Substitutions in a minibinder against a thiol:disulfide interchange protein

The target, a thiol:disulfide interchange protein from Moraxellaceae: MDFNELPFQHAIEFKQGDGSRQLAVFSDPECPYCQRLESELAKLDNVSIHVFQFPLTQLHPNADRITRKIWCSPDRAAAWRDYLIQQIEPDNSADCENPVEANIQLGQVLGVNGTPTLMLSNGKLIAGVASADEIAALLA

The starting design, an 80-residue minibinder: GGGHFDLLTPKEKKQYEQQKKNFRKFAEELLRRIEAGEKSEKIKHMFIELEIMYDQLSNAPDAKLDKEDVELYKKIMKKR

Predicted complex (target, then binder):
């Protein structure tokens, strides 16, 4: 699957600067490395970041509930970063339609074997945390 | 390039120890169902979930599964 064929309607969108560079991320809100990565992603400039929520609920029992609350928030981008960086939980019933099952299936099709996983616009997958400087170099 | 992992904080190490316990419980339940002869779409999904859990824990440098859990995983996956 090419980067441009990703189902971006299922992602949480962050446009930073002019948004000219592209990055997709498979991320679990309860994963400690995903939480560290989110702080680094916030530092990037001139990038569009597409976060596909990928909760590993069997490892993190609360991940499904937190993921659904974030998706059901009026401002998903703010809610995602509020949770991952500051552990501020959204206040809603989490009863809206959500793409979580589709995102899990997408990650399985792409070969996502854990979180966080970055996908570059050339389709390359990179597992694990990277610093903002390392990510910026990959996007150059 | 690629990702790198810093050492885990004490809080994060505790979180990963709980994740290892969750892995073992899930793996033991899957094995129990397989040995009881259960054959269903649920079992196929449990194999996939276990594989993802295993890979997640293997990529965290301070959260290594012990030898017993690695052997349990291998035993289960041979039955897939």
């Amino acid at each position: 699957m090419d980067f441009n064929e990703l189902p971006f309607q299922h992602a949480i969108e962050f446009k930073q600067g002019d948004g000219s560079r592209q990055l997709a991320v498979f991320s679990d809100p309860e994963c400690p490395y995903c939480q560290r990565l989110e702080s680094e992603l916030a530092k990037l400039d001139n990038v569009s970041i597409h976060v596909f929520q990928f909760p590993l609920t069997q490892l993190h029992p609360n991940a499904d509930r937190i993921t659904r609350k974030i998706w059901c928030s009026p401002d998903r981008a703010a809610a995602w970063r509020d949770y991952l960086i500051q552990q501020i939980e959204p206040d809603n019933s989490a009863d809206c339609e959500n793409p979580v099952e589709a995102n899990i299936q997408l990650g399985q099709v792409l070969g996502v074997n854990g979180t966080p996983t970055l996908m570059l616009s050339n389709g390359k997958l990179i597992a694990g945390v990277a610093s903002a400087d390392e990510i910026a170099a990959l996007l150059a | 390039g690629g990702g790198h992992f810093d050492l885990l904080t004490p809080k994060e190490k505790k979180q990963y120890e709980q994740q290892k316990k969750n892995f073992r419980k899930f793996a033991e339940e899957l094995l129990r169902r397989i040995e009881a002869g259960e054959k269903s779409e649920k079992i196929k999904h449990m194999f996939i979930e276990l594989e993802i859990m295993y890979d997640q824990l293997s990529n965290a440098p301070d959260a290594k599964l012990d030898k017993e859990d690695v052997e349990l995983y291998k035993k289960i996956m041979k039955k897939r």

The binder's opening loop and first helix lie against target Pro32, Tyr33 and Arg36. Its first two helices meet the target loop from Leu56 to His60, and the second also reaches Asn113 to Thr115. Structures and outcomes alike come from computation, with nothing measured in the laboratory. Each round alters the template, the best design so far, and is compared with it.

Binder Glu12, in the first helix, rests on target Pro32 and forms a salt bridge with Arg36. Does changing glutamate 12 to aspartate make a stronger binder or a weaker one? A far weaker one is predicted, with no reliable placement on the target. Aspartate keeps the charge but is one carbon shorter, so reach probably matters.

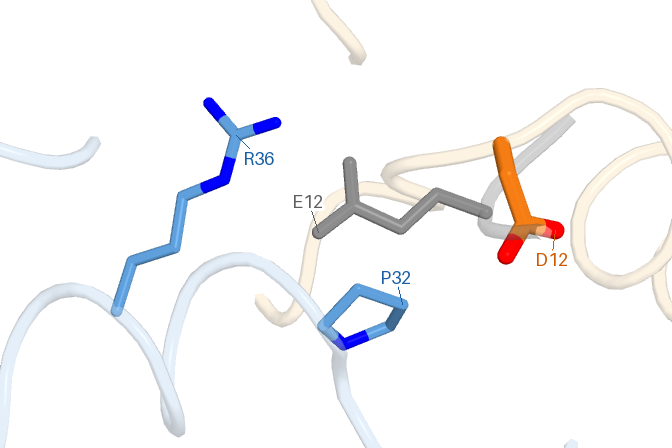
Glutamate 12 (gray) to aspartate (orange), with the variant laid onto the earlier pose beside target Pro32 and Arg36 (blue). Only one of the repeated predictions is pictured each time, with dashes for its possible hydrogen bonds; the description keeps to bonds found in a majority of the models.

Binder Phe5, in the opening loop, grazes target Tyr33 and Val129. Is it true that changing phenylalanine 5 to isoleucine loosens binding? No, predicted binding is roughly equal, and the template stays. Isoleucine only brushes target Arg36, so neither side chain seems to contribute much here.

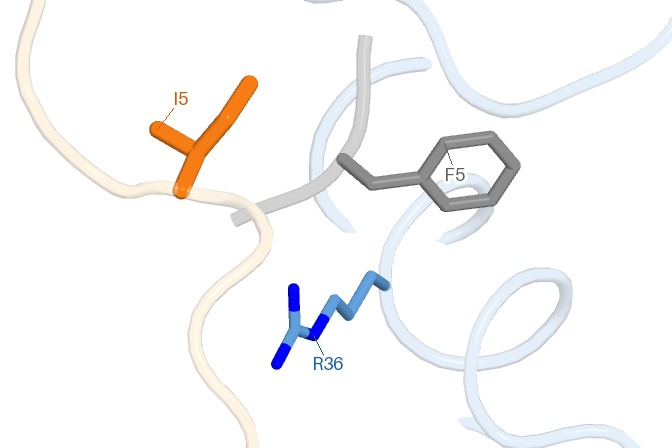
Phenylalanine 5 to isoleucine near target Arg36, with the old binder laid onto the new pose.

Binder Gln15, in the first helix, leans on target Pro32. What is the impact of changing glutamine 15 to leucine? Negative, by prediction, and the binding arrangement becomes uncertain. Leucine cannot hydrogen bond through its side chain, so the position may prefer a polar group.

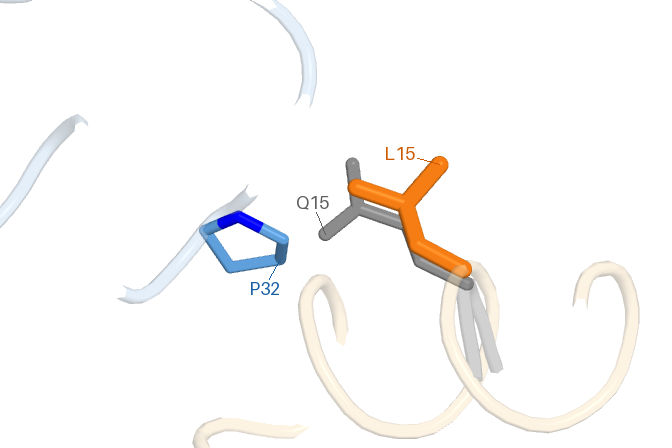
Glutamine 15 to leucine, beside target Pro32.

Binder Leu8, in the opening loop, sits against target Tyr33. Could changing leucine 8 to aspartate weaken the interaction? Yes, it is expected to weaken it greatly, and no convincing complex emerges. A short, charged group is probably a poor replacement for hydrocarbon against an aromatic ring.

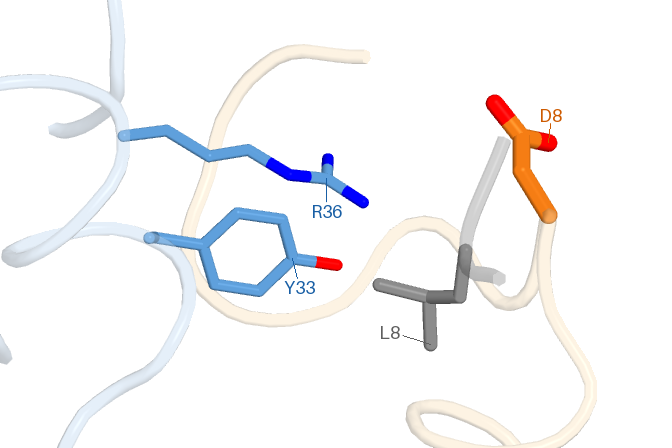
Leucine 8 to aspartate, with target Tyr33 and Arg36.

Where binder Gln15 meets target Pro32, does changing glutamine 15 to valine give a stronger binder or a weaker one? A weaker one, as modelled, with its position on the target unclear. Valine suits helices poorly, but leucine suits them well and also loses, so the missing amide is the likelier shared cause.

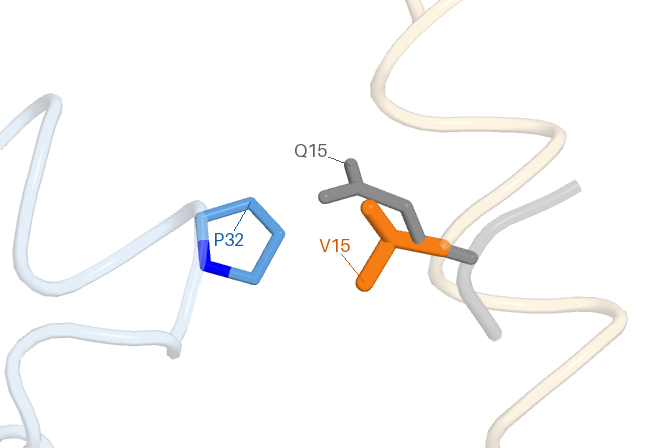
Glutamine 15 to valine, beside target Pro32.

Binder Gly3, in the opening loop, has no lasting contact with the target. True or false: changing glycine 3 to phenylalanine makes binding less tight? False; it is predicted to be far tighter, and this variant becomes the template. The ring settles against target Leu118, Ile126, Gly128, Val129, Ala130, Ile135 and Leu138, and covering this hydrophobic patch probably explains the gain. Nearby, the backbone of binder Gly2 gains a hydrogen bond to target Glu134 and binder Phe5 meets target Ala127, while binder Pro61 eases off target Tyr33.

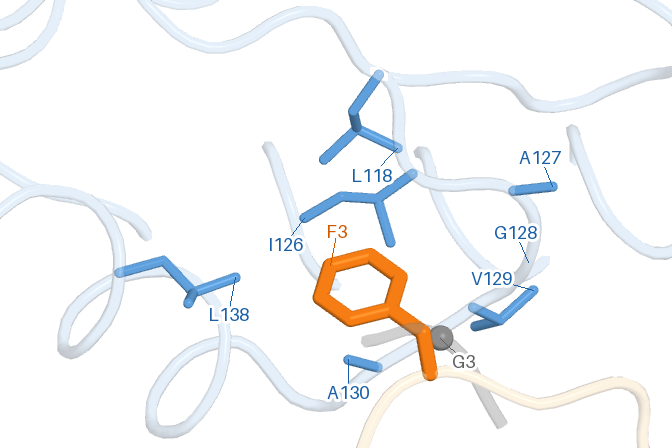
Glycine 3 to phenylalanine, among target Leu118, Ile126 through Ala130, and Leu138.

Binder Tyr16, in the first helix, lies against target Pro32. How does changing tyrosine 16 to arginine affect binding? The computed effect is strongly negative, leaving no dependable pose. Aromatic rings pair well with proline, and a flexible, charged chain likely cannot supply the same surface.

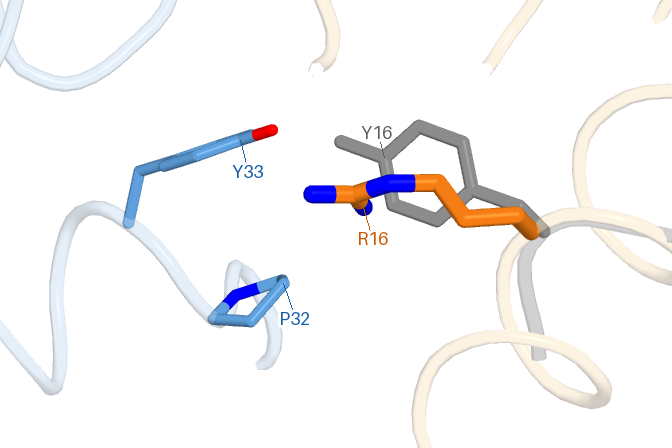
Tyrosine 16 to arginine, with the variant laid onto the earlier pose beside target Pro32 and Tyr33.

Binder Gln19, in the first helix, touches target Leu59 and His60 and hydrogen bonds to the histidine. Could changing glutamine 19 to valine weaken the interaction? Unlikely; predicted binding stays similar, and the template is kept. Valine touches both residues without the hydrogen bond, and binder Ile52 loses contact with target Leu56. Packing at position 19 appears sufficient in this setting.

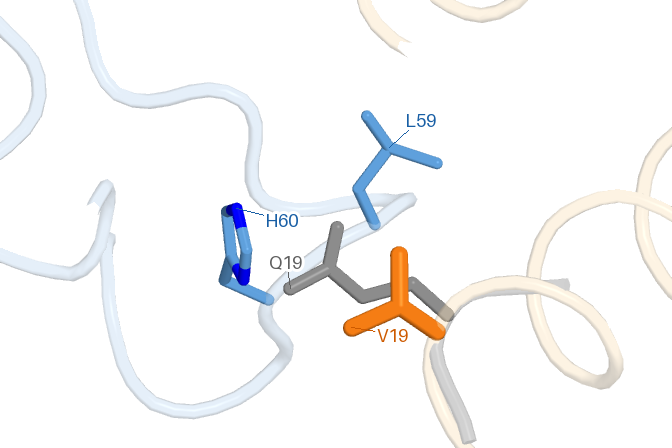
Glutamine 19 to valine, with target Leu59 and His60.

Binder Asp55, in the second helix, now only skims target Asn113. Does changing aspartate 55 to asparagine make the binder stronger or weaker? Stronger, by prediction, and the substitution is carried forward. Asparagine touches Asn113 just as lightly, and binder Phe3 loses contact with target Ile135. The contacts do not explain the gain, though removing the charge may help.

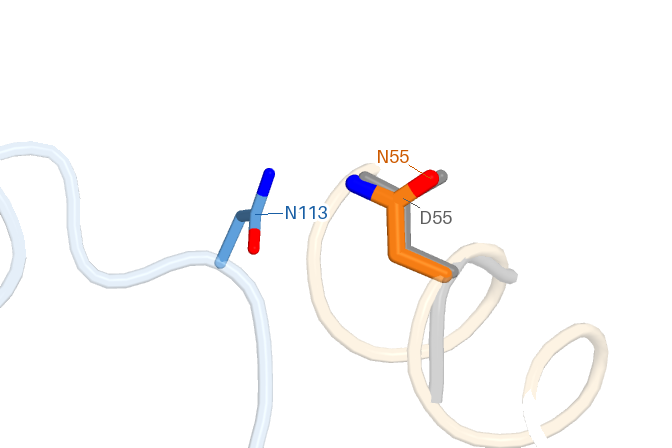
Aspartate 55 to asparagine, beside target Asn113.

In the opening loop, the backbone of binder Asp6 hydrogen bonds to target Tyr33. In the second helix, binder Gln56 nestles among target Leu56, Leu59, Gly114 and Thr115, hydrogen bonding to that threonine's backbone and side chain. Is it true that changing aspartate 6 to tryptophan and glutamine 56 to leucine loosens binding? Yes, the pair is predicted to bind far less tightly. Tryptophan keeps the backbone bond and adds contact with target Arg36, Val129 and Ala130, while leucine touches only target Cys31 and Leu59. Binder Ile52 picks up target Phe54, and binder Asn55 bonds to the backbone of target Asn113. The lost bonds to Thr115 are a plausible cause, but this round cannot separate the substitutions.

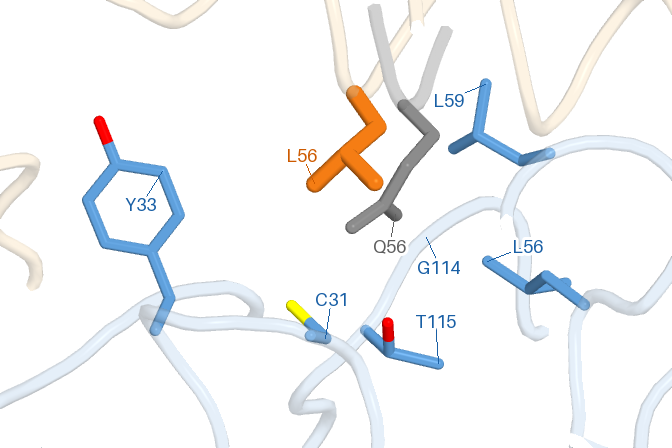
Glutamine 56 to leucine, with target Cys31, Tyr33, Leu56, Leu59, Gly114 and Thr115.

With binder Gln56 packed against the two target leucines and bonded to Thr115, what is the impact of changing glutamine 56 to serine alone? Strongly negative, as computed. Serine keeps the bond to the Thr115 backbone but loses the other bond and the packing, probably because it is too short. Binder Tyr16 and Ala60 gain contact with target Tyr33, and binder Asn55 bonds to the backbone of target Asn113, without making up the loss.

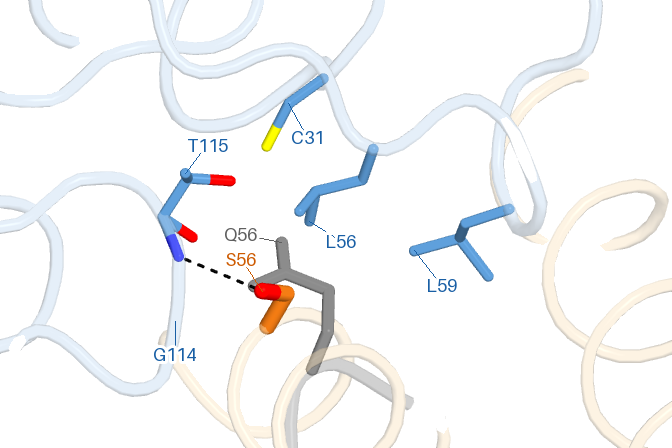
Glutamine 56 to serine, with target Cys31, Leu56, Leu59, Gly114 and Thr115.

Binder Leu7, in the opening loop, hydrogen bonds through its backbone to target Arg36, and binder Ile48, in the second helix, touches target Gln108. Could changing leucine 7 to valine and isoleucine 48 to valine weaken the interaction? Yes, weaker binding is expected. Both valines keep those contacts, while binder Asn55 replaces Ile52 against target Asn113. The contacts offer no clear explanation, and neither substitution can be singled out.

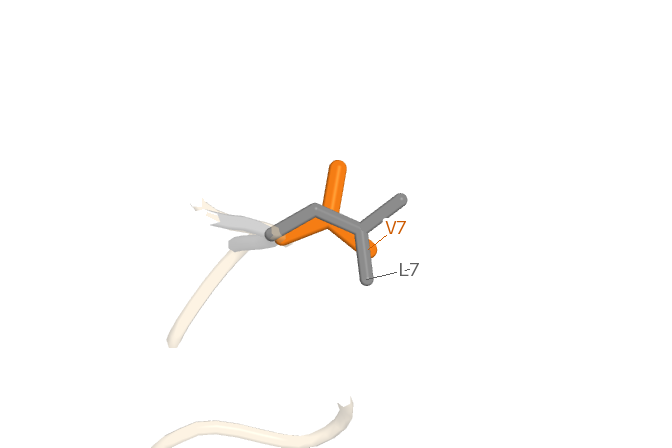
Leucine 7 to valine, with no target residue near enough to draw.

Binder Ile52, in the second helix, rests on target Leu56 and Asn113, and binder Pro61, in a loop, grazes target Tyr33. Does changing isoleucine 52 to lysine and proline 61 to leucine yield a stronger binder or a weaker one? A far weaker one is predicted, with no trustworthy placement. Lysine may put charge against a nonpolar surface, or losing proline may loosen the loop; either or both could be responsible.

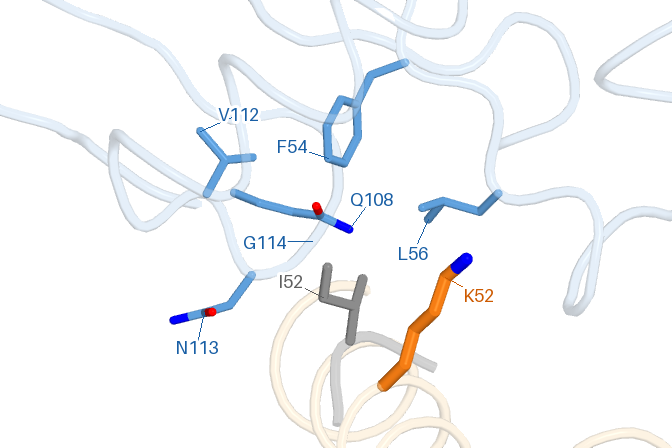
Isoleucine 52 to lysine, with target Phe54, Leu56, Gln108 and Val112 through Gly114.

Binder Asp6 has its backbone bond to target Tyr33, and binder Gln19 meets target Leu59 and His60. True or false: changing aspartate 6 to proline and glutamine 19 to glutamate makes binding less tight? False; modelled binding is tighter, and both substitutions enter the template. Proline trades the backbone bond for packing against target Tyr33, Arg36 and Val129, while glutamate keeps glutamine's contacts. Binder Gln15 gains hydrogen bonds to target His60 and the Glu30 backbone, binder Asn22 settles on target Leu59, and binder Tyr16 leaves target Pro32. Proline may stiffen the loop and glutamate may suit the histidine, but their separate shares are unknown.

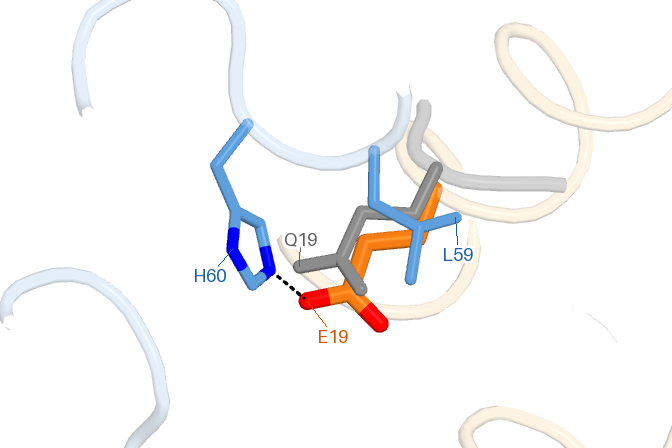
Glutamine 19 to glutamate, with target Leu59 and His60.

Binder Gln56 still bridges the target leucines and Thr115. How does changing glutamine 56 to threonine affect binding? Negatively, by prediction. Threonine touches target Leu56 and Leu59 but loses Gly114 and Thr115, suggesting that it lacks the reach to span both loops. The backbone of binder Pro6 gains a bond to target Tyr33, and binder Gln15 loses its bond to target His60.

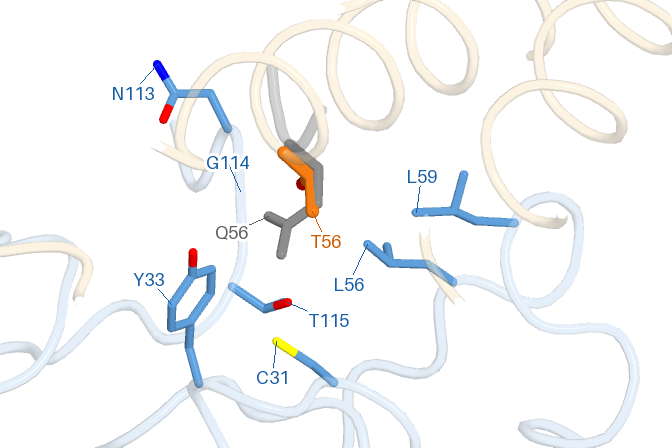
Glutamine 56 to threonine, with target Cys31, Tyr33, Leu56, Leu59 and Asn113 through Thr115.

Binder Glu12 touches target Pro32 and pairs with Arg36. Could changing glutamate 12 to proline weaken the interaction? Yes, a large loss is predicted. Proline holds no steady contact, and the binder shifts: its Ala60 meets target Tyr33, while its Phe3 loses target Leu118, Gly128 and Val129. The missing salt bridge is a likely cause, perhaps compounded by strain in the helix.

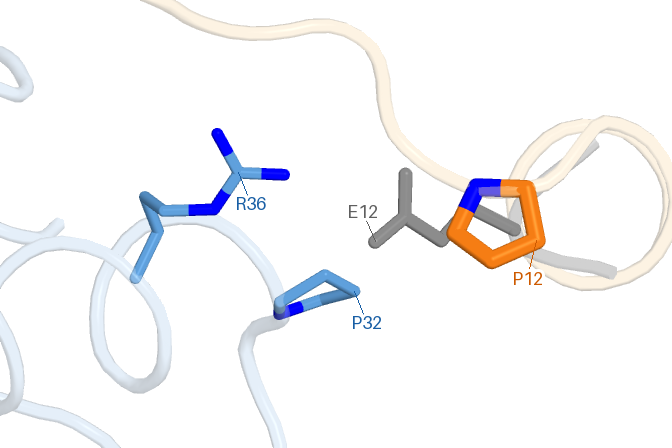
Glutamate 12 to proline, with target Pro32 and Arg36.

On the present template, with binder Glu12 against target Pro32 and Arg36, does changing glutamate 12 to aspartate give a stronger binder or a weaker one? A far weaker one is again computed, with the complex left uncertain. Gains elsewhere apparently cannot make up for the shorter reach.

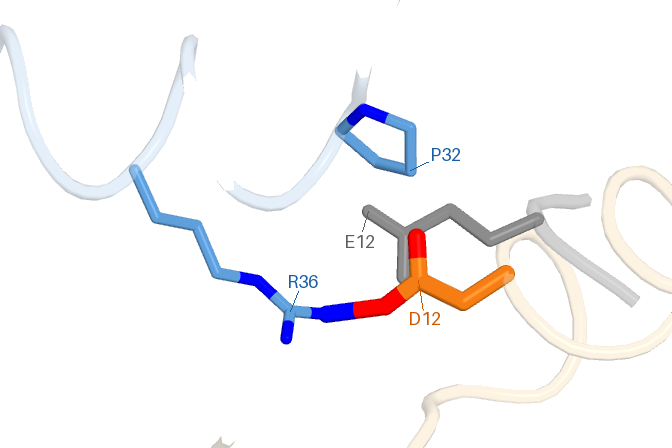
Glutamate 12 to aspartate, with target Pro32 and Arg36.

Binder Asn59, in the second helix, lightly brushes target Tyr33. Is it true that changing asparagine 59 to methionine loosens binding? No, expected binding is about equal, and the template stands. Methionine only skims target Tyr33, Asn113 and Gly114, probably burying too little surface to matter.

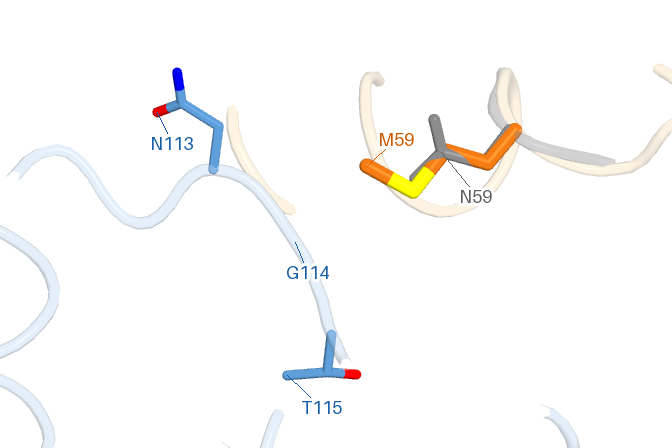
Asparagine 59 to methionine, with target Asn113, Gly114 and Thr115.

The best design overall carries glycine 3 to phenylalanine, aspartate 6 to proline, glutamine 19 to glutamate and aspartate 55 to asparagine. It is predicted to bind far better than the start, with a confidently modelled interface.

Its sequence: GGFHFPLLTPKEKKQYEQEKKNFRKFAEELLRRIEAGEKSEKIKHMFIELEIMYNQLSNAPDAKLDKEDVELYKKIMKKR

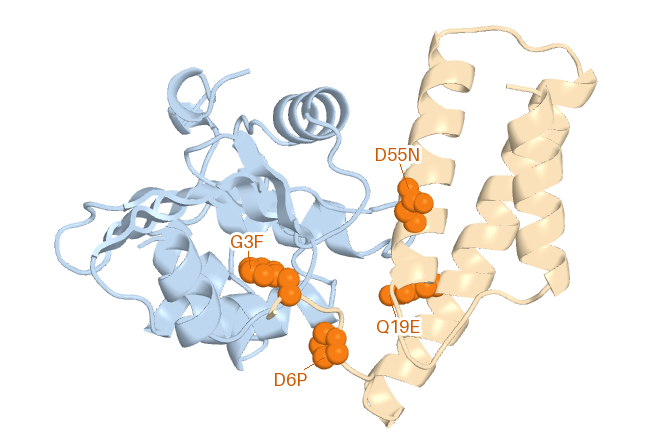
The whole final complex, with the target pale blue, the binder pale orange and side chains that differ from the start as orange spheres.

What does this target want from a binder? The predictions favor a large hydrophobic side chain, here phenylalanine, at binder position 3, covering the patch around target Leu118 and Ile126. They favor glutamate at 12, long enough to pair with target Arg36, and glutamine at 56, which packs on target Leu56 and Leu59 while hydrogen bonding to Thr115. Around target Pro32 and Tyr33, they prefer nonpolar leucine at 8, polar glutamine at 15 and aromatic tyrosine at 16. Neutral asparagine at 55 helps, as does proline at 6 combined with glutamate at 19, while positions 5 and 59 tolerate the substitutions tried.

The predictions argue against aspartate or proline at 12, short side chains at 56, aliphatic ones at 15, aspartate at 8 and arginine at 16. Keeping binder Leu7, Ile48, Ile52 and Pro61 also looks prudent, though that evidence comes only from paired substitutions.